Researcher: The target is a deazaflavin-dependent nitroreductase from Actinomycetes: MKKAGGNAHFVRVMSHIAPGVDRAAHRLSGGRMLLMPATLPSLMLTTIGRRSGQPRQTPLLCHLEADGSYLVVDTNFGRPPSPAWSLNLIATPRATVTRRGRRLPVTATLLEGTERAAAWDHLVEVWPAYVSFAQRSGRCLRIFRLTPA

The starting design is a 69-residue minibinder: SEAEVEQIAKEFDLAEELQKSLANLKATGSKKEREEARDKAVEAIRKSKELSPPWKDFMIDFVYAELGP

This is the structural model for those sequences.
């Protein structure tokens, strides 16, 4: 019987997400947690629905740039269709970022050309999963820069 | 509202902790350990009364991205 995973921290996180899981989790816990590599930050993006005109909120992984802008990638976690938030940003580049209790109006710029290529290389270095998402989705993934308005 | 801001902050903290845990399992866990953790995490997220549906979708997708389908 293989070990069920030695990540006691993982088990504790799950018990906060869904109370009642901790009984089974205690039997499975007992491992160790490695020191983590850098985590990817996240944000809540509010876009204007391109058909409804209504606000749509989507949690996203993001990448913070030195000037306070964010990069977001429309991976849809490797699924082939473009996610709605990406299509919404194309139709209406104005959006809102909510992070750490603050709301920040932003304008989205689609990266193109050599700028996109450089950003892509950097993003893949930070999180190699982006390559897998591009391959599985069959899309050239869009990279947006969200700049404070 | 203060309650909405606090809930959103809690959800961000949980997502960050989930990232750390998944990265560790991906680096150190066996295939079977990762599959079991993946299935348990997805079920726990689906059952959560603390996460809004967009956060459930996001966290489930992230779990699959890190631990495989």
């Amino acid at each position: 019987m293989k070990k069920a995973g030695g990540n006691a921290h993982f088990v504790r996180v799950m018990s906060h997400i869904a109370p009642g899981v901790d009984r089974a989790a205690h039997r499975l816990s007992g491992g160790r947690m490695l020191l983590m590599p850098a985590t990817l930050p996240s944000l809540m993006l509010t876009t204007i629905g391109r058909r409804s005109g209504q606000p749509r909120q989507t949690p996203l992984l993001c990448h913070l740039e030195a000037d306070g802008s964010y990069l977001v990638v429309d991976t849809n976690f490797g699924r082939p269709p473009s996610p709605a938030w990406s299509l919404n940003l194309i139709a209406t580049p104005r959006a809102t970022v909510t992070r750490r209790g603050r709301r920040l109006p932003v304008t989205a710029t689609l990266l193109e050309g050599t700028e996109r290529a450089a950003a892509w290389d950097h993003l893949v270095e930070v999180w190699p999963a982006y390559v897998s998402f591009a391959q599985r989705s069959g899309r050239c993934l869009r990279i947006f820069r969200l700049t404070p308005a | 509202s203060e309650a909405e801001v606090e809930q959103i902050a809690k959800e961000f903290d949980l997502a960050e902790e989930l990232q750390k845990s998944l990265a560790n399992l991906k680096a150190t866990g066996s295939k079977k350990e990762r599959e079991e953790a993946r299935d348990k995490a997805v079920e726990a997220i689906r059952k959560s009364k603390e996460l809004s549906p967009p956060w459930k979708d996001f966290m489930i997708d992230f779990v699959y991205a890190e631990l495989g389908p």

Where does it sit?

Modeller: Its first helix runs along target residues including Phe10, Met14, Thr39, Met44 and Arg99. Its third meets the target's largely nonpolar Pro59, Leu61, Phe77 and Trp127. All structures and binding outcomes here are computed and would need experimental confirmation. Each trial is compared with the best design so far, and only improvements carry forward.

Researcher: Evaluate P54I: better binder, worse, or equivalent?

Modeller: Predicted worse. Binder Pro54, in the third helix, rests against target Pro59, and with isoleucine there is no reliable placement. A larger, branched side chain may fit poorly here.

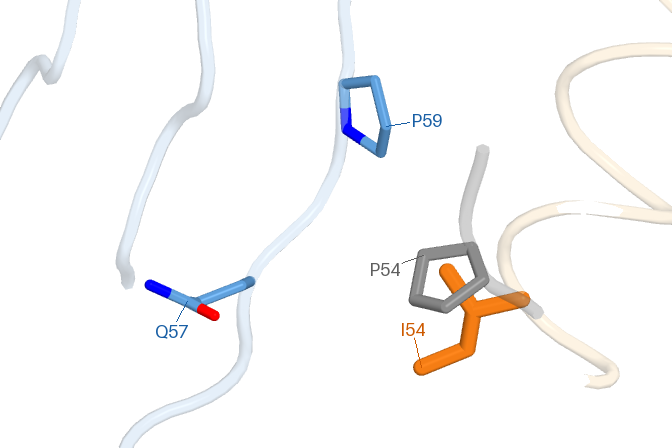
P54I overlaid on the earlier pose, with the old side chain gray, the new one orange, and target Gln57 and Pro59 blue. The close-ups each come from a single predicted structure, whose polar contacts are dashed; the discussion ignores those that don't recur across predictions.

Researcher: Does E16S/Q19K/P54Y/W55D outperform the starting design?

Modeller: No, it is predicted to bind far worse. Binder Glu16 and Gln19 meet target Thr39, with Gln19 also hydrogen-bonding to the target's Leu40 backbone. Binder Pro54 and Trp55 cover target Pro59. The variant cannot be placed confidently. Putting a charge in tryptophan's nonpolar spot could be costly, but no swap is isolated.

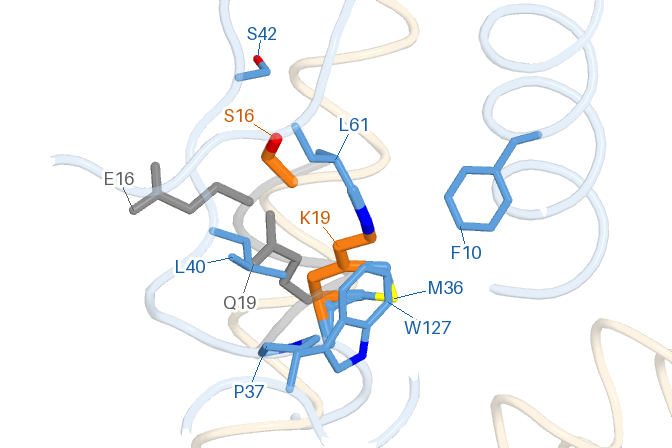
Q19K and E16S, with target residues including Pro37, Leu40 and Ser42.

Researcher: Is binding lower or higher after N24I?

Modeller: Higher, by prediction, so N24I is kept. This first-helix position trades target Met33 and Leu34 for Ala25 as the binder shifts, rearranging its contacts with target Phe10. Isoleucine plausibly suits these nonpolar surroundings better than an amide.

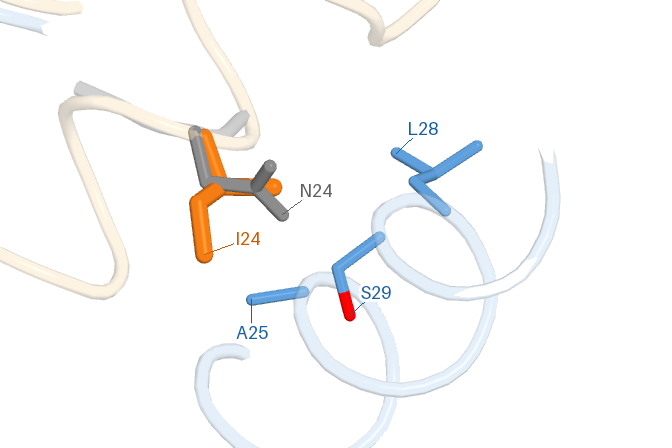
N24I in the new pose, with target Ala25, Leu28 and Ser29.

Researcher: Should I expect F12M/G29L/W55P/E66I to leave binding intact, or change it?

Modeller: Expect a large change for the worse, with no dependable pose. Binder Phe12 and Trp55 both contact target Met44, while binder Glu66 hydrogen-bonds to target Trp127. The binder's loop residue Gly29 has no steady partner. Proline may disturb the third helix, and isoleucine's side chain cannot hydrogen-bond, but the blame cannot be apportioned.

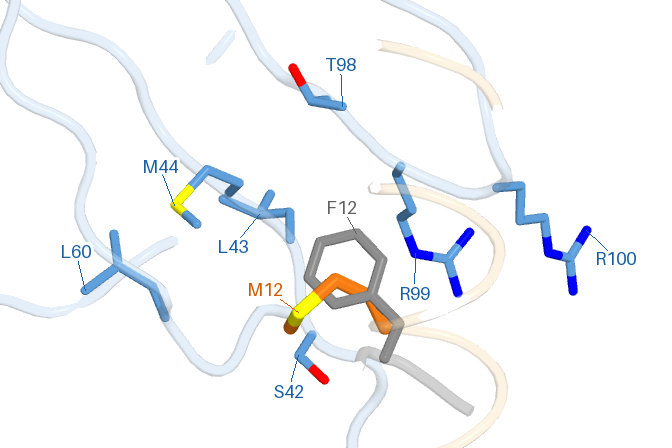
F12M overlaid on the earlier pose, near target Ser42, Met44 and Arg99.

Researcher: Predict the direction in which E50M shifts affinity.

Modeller: Downward; affinity likely drops. Binder Glu50 sits in a loop without steady target contact, and methionine only grazes target Ile17. The binder shifts, gaining contacts around target His9 but losing those of its Val5 and Ile8 with target Arg103 and Met44. The cost may therefore be indirect.

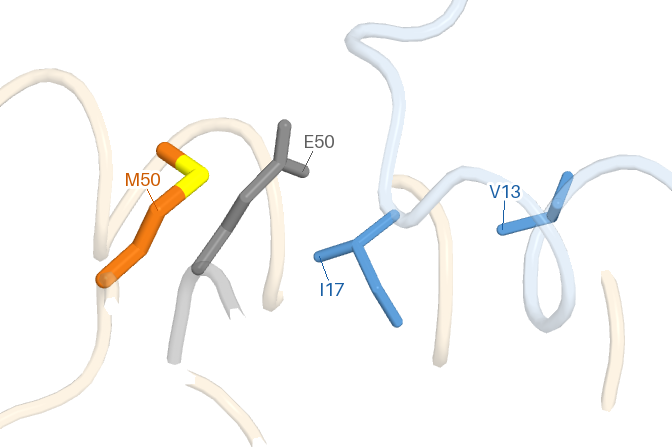
E50M with target Val13 and Ile17.

Researcher: How does E4Y rate: better, worse, or equivalent?

Modeller: Equivalent in predicted binding. Early in the first helix, tyrosine keeps glutamate's hydrogen bond to target Gln57 and adds packing there, perhaps offsetting the lost salt bridge to target Arg103.

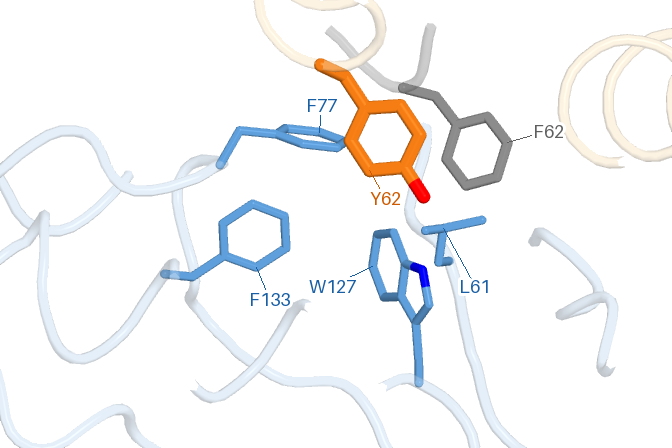
F62Y overlaid on the earlier pose, with target Leu61, Phe77, Trp127 and Phe133.

Researcher: Between E50M and E4Y comes the trial E16M/E17M/K26F/F62Y. Does it outperform the best design so far?

Modeller: No, it is predicted to be far worse, with no reliable placement. Beforehand, binder Glu16 has no steady partner, Glu17 meets target Phe10 and Met14, and binder Lys26 brushes target Trp127. Binder Phe62 lies against target Leu61 and Trp127, where an added hydroxyl might be unwelcome, though any of the swaps could contribute. Neither this set nor the subsequent E4Y is kept.

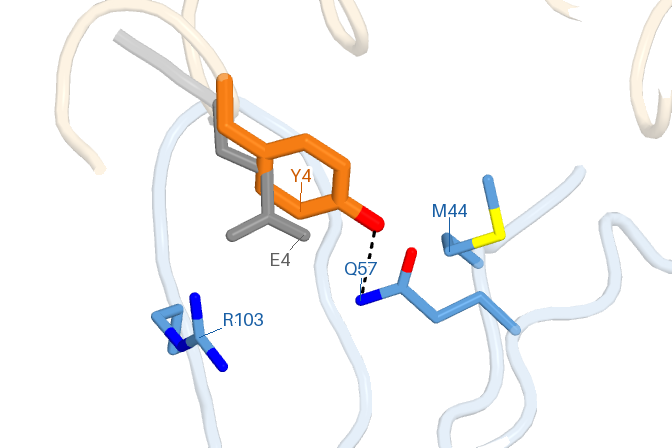
E4Y in the new pose, with target Met44, Gln57 and Arg103.

Researcher: Is binding lower or higher after I8S/D13T/E17D/P54A?

Modeller: Neither; it is predicted to be essentially the same. Binder position 8 gives up target Met44 and Thr98, position 17 loses its contacts, and position 13 still has none. Binder Ala54 retains target Pro59, suggesting a small side chain suffices there. A new salt bridge from binder Glu16 to target Arg100 may offset the losses.

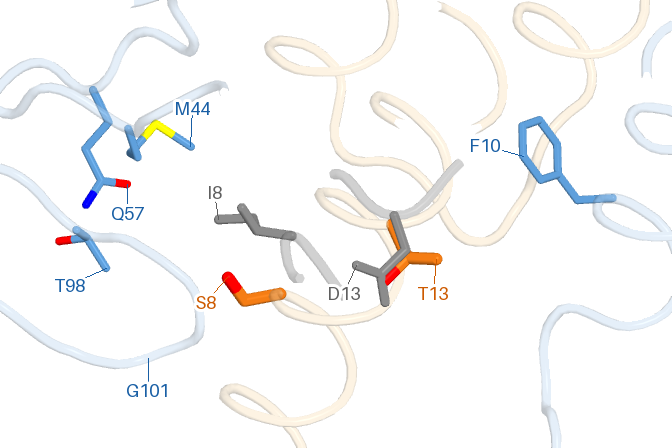
I8S and D13T, with target residues including Met44, Thr98 and Gly101.

Researcher: Should I expect F12E to change binding?

Modeller: Yes, expect a large change for the better, so F12E joins N24I. In the first helix, phenylalanine touches target Ser42 through Met44, Thr98 and Arg99. Glutamate keeps the Arg99 contact and hydrogen-bonds to the target's Arg100 backbone. A negative charge probably suits these neighbouring arginines. Binder Glu16 and Trp55 also gain contacts with target Thr39 and Ser42, respectively.

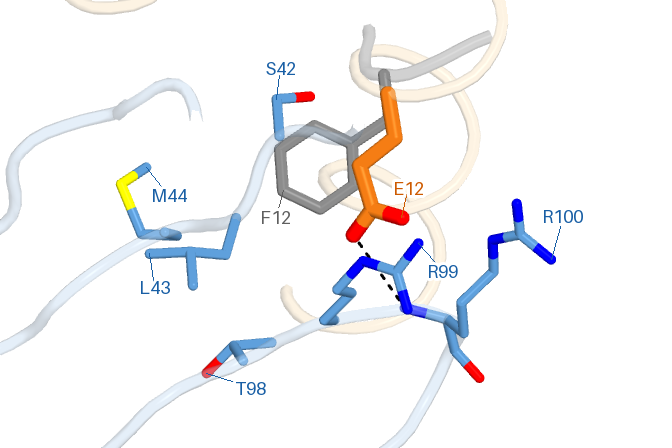
F12E, with target residues including Met44, Arg99 and Arg100.

Researcher: Which way does A44G shift affinity?

Modeller: Neither way; affinity is likely unchanged. Removing this second-helix methyl group loosens contact with target Ile17, while new contacts elsewhere, with target Gly20 and Val21, may compensate.

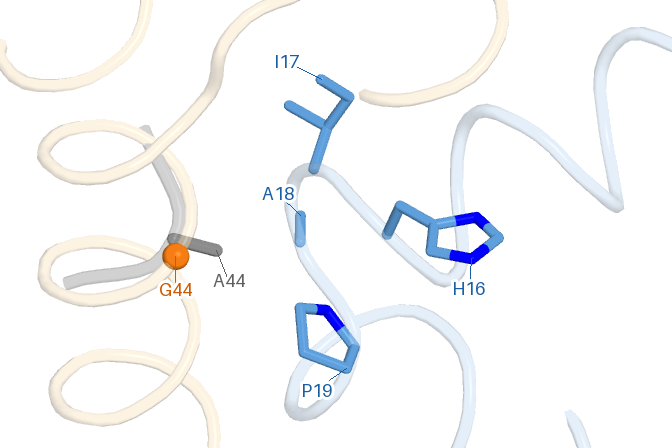
A44G with target His16, Ile17, Ala18 and Pro19.

Researcher: Evaluate E17F: better, worse, or equivalent?

Modeller: Equivalent, as modelled. Binder Glu17 now has no steady partner, and phenylalanine reaches target Val11 and Met14. The contacts do not explain why that added packing brings no benefit.

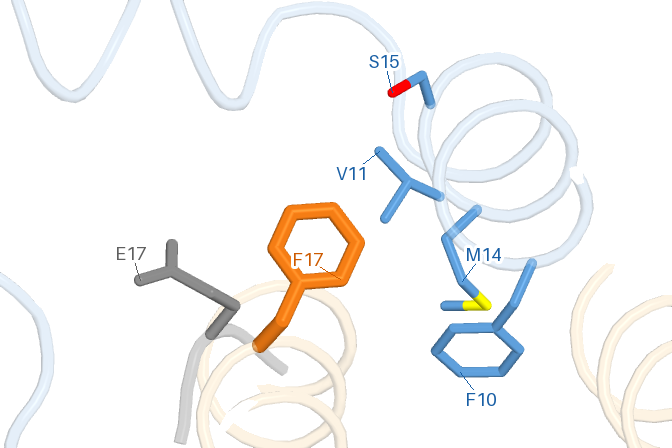
E17F with target Phe10, Val11, Met14 and Ser15.

Researcher: Does V5N/A44I/E50D/L51K outperform the best design so far?

Modeller: No, its predicted binding is far weaker. Binder Val5 sits against target Thr98, Gly101 and Arg103, all lost with asparagine. The pose shifts: binder position 44 moves from target Ile17 to Ser15, position 50 loses a faint touch on target His9, and position 51 newly reaches target Pro19. Binder Glu4's salt bridge also goes. Releasing the start of the first helix may matter, but these swaps are not separated.

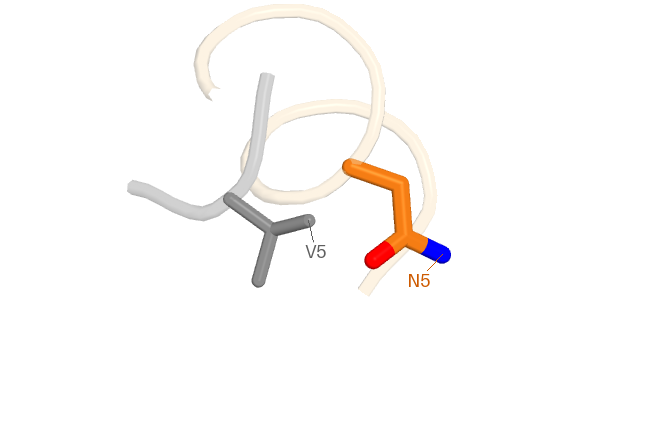
V5N in the new pose, with no target residue close enough to draw.

Researcher: Is binding lower or higher after A9S/E12Q/L22F/T28I?

Modeller: Far lower in the prediction, with a different pose. Binder position 12 leaves target Arg99 and Arg100 for Pro41, and position 9 loses its light touch on target Gly101. Binder Phe22 picks up target Leu28, which binder position 28 leaves for target Val21. This fits a role for the charge at position 12 without proving it.

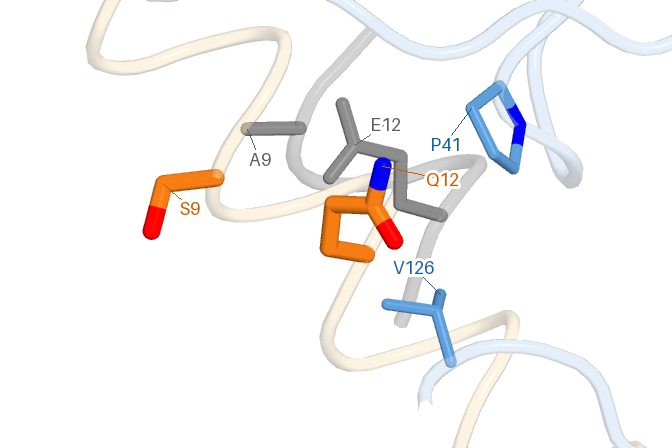
E12Q and A9S in the new pose, with target Pro41 and Val126.

Researcher: Should I expect E33S to leave binding intact?

Modeller: Yes, expect it intact. Binder Glu33, in the second helix, only skims target Arg27, and serine has no steady partner. Some packing by binder Ile24 and Thr28 also disappears without evident cost.

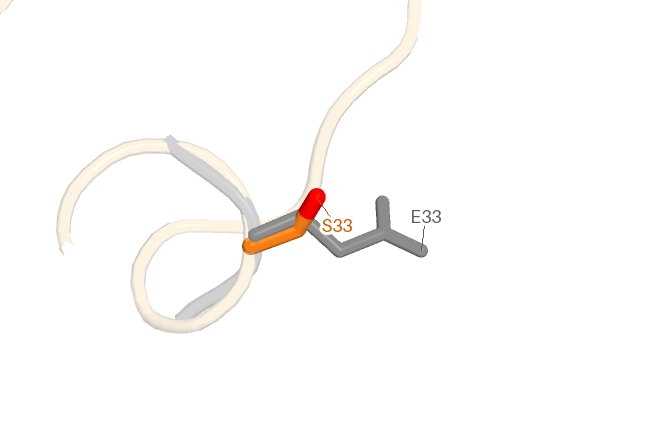
E33S in the new pose, with no target residue near enough to show.

Researcher: Predict how D13K/L14K/A15F/L25V shifts affinity.

Modeller: Upward; affinity likely rises, and all four first-helix swaps are kept. Binder Lys14 settles against target Phe10, which leucine only brushes. Binder Phe15 engages target Ser42 and Leu61, whereas alanine hardly reaches Ser42. Position 13 stays unengaged, and position 25 loosens against target Val21. Binder Ser21 also gains a hydrogen bond to the target's Met14 backbone. Fuller packing may explain the gain, but credit belongs to the set.

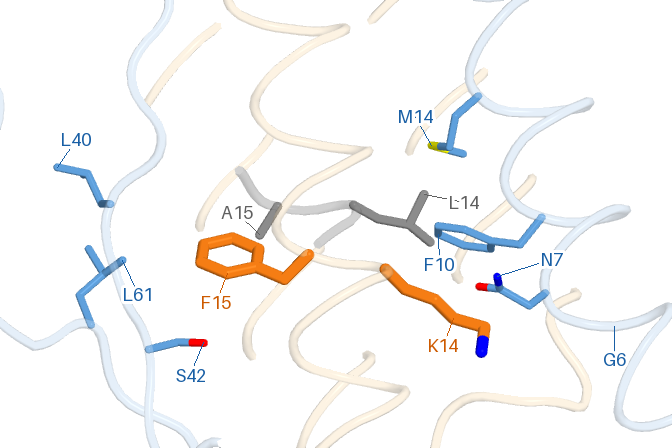
L14K and A15F, with target residues including Phe10, Ser42 and Leu61.

Researcher: Is A23L better, worse, or equivalent?

Modeller: Predicted equivalent. Binder Ala23 touches target Pro37, while leucine finds no lasting contact. The pose shifts and sheds other contacts, including that new hydrogen bond, so the contacts leave the tie unexplained.

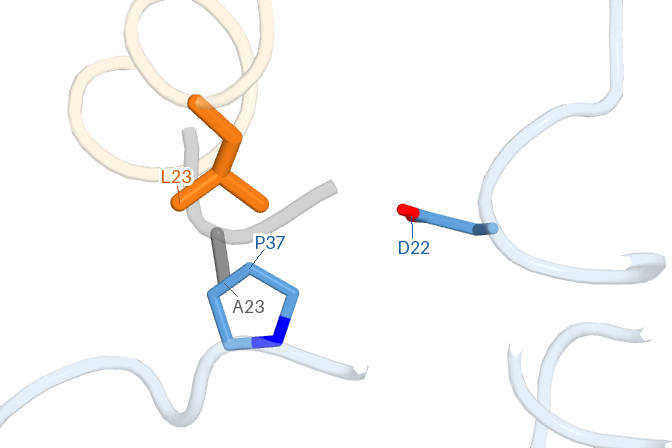
A23L with target Asp22 and Pro37.

Researcher: Does E16N outperform the best design so far?

Modeller: No, they are predicted to bind alike. Binder Glu16 grazes target Thr39, and asparagine grazes target Thr39 and Leu40. The charge seems dispensable here.

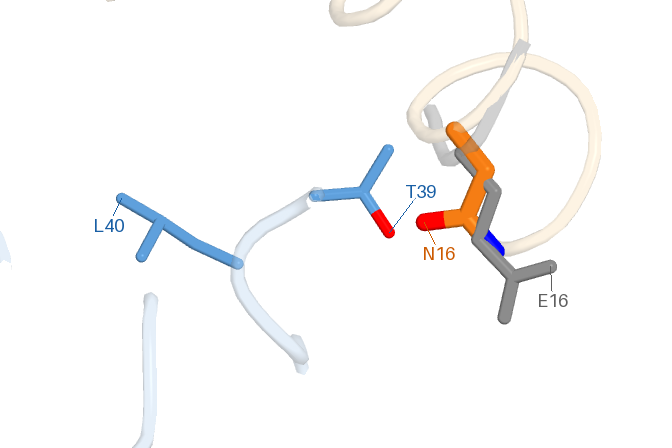
E16N with target Thr39 and Leu40.

Researcher: Is binding lower or higher after E17N?

Modeller: Neither, by the computed estimate. A faint contact with target Val11 vanishes, and the binder shifts, losing some contacts while its Glu16 closes on target Thr39. Together with E17F, this suggests a tolerant position.

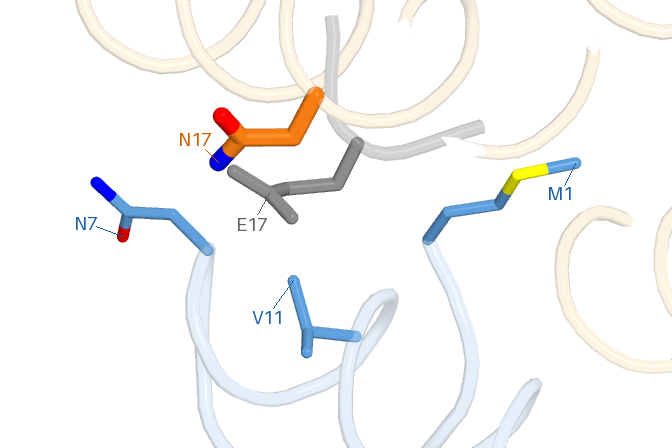
E17N with target Met1, Asn7 and Val11.

Researcher: Should I expect E4D to leave binding intact, or change it?

Modeller: Expect it intact. In this design, binder Glu4 only lightly touches target Gln57 and Arg103. The shorter aspartate keeps the charge and still brushes Arg103, so probably little is lost.

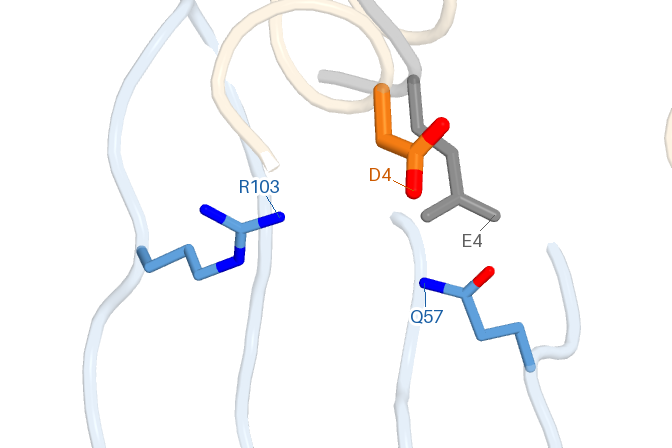
E4D with target Gln57 and Arg103.

Researcher: Which design is best overall?

Modeller: The one carrying F12E/D13K/L14K/A15F/N24I/L25V, predicted to bind far better than the start: SEAEVEQIAKEEKKFEELQKSLAIVKATGSKKEREEARDKAVEAIRKSKELSPPWKDFMIDFVYAELGP

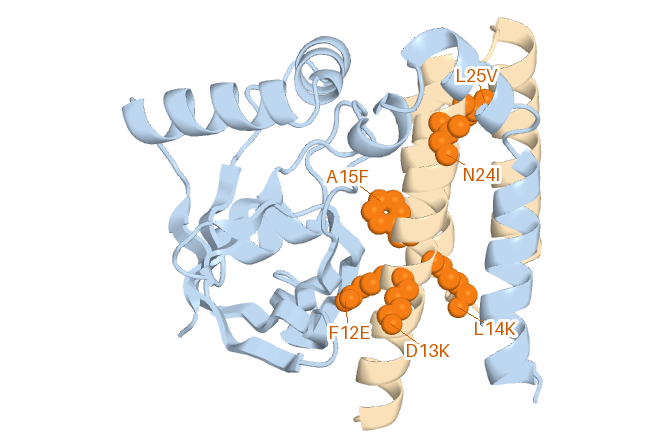
The final complex, with the target pale blue, the binder pale orange, and side chains that differ from the start as orange spheres.

Researcher: What does this target want from a binder?

Modeller: On the first helix, the predictions favor glutamate at position 12, beside target Arg99 and Arg100, and nonpolar isoleucine at 24. Single swaps support both. Binder Lys14 and Phe15, against target Phe10 and Leu61, are supported only as part of a set. The best design also retains its nonpolar Val5 and hydrogen-bonding Gln19.

On the third helix, they favor a compact residue at 54. The binder's aromatic Trp55, Phe58 and Phe62 cover target Met44, Pro59, Leu61, Phe77 and Trp127, while binder Asp61 and Glu66 make polar links to target Arg79 and Trp127. Those roles rest on modelled contacts rather than isolated swaps.

The predictions argue against isoleucine at 54, methionine at 50, and combinations that replace Val5, Glu12, Trp55 or Phe62. Binder positions 4, 16 and 17 tolerate the single swaps tried, and extra contact there does not by itself improve predicted binding.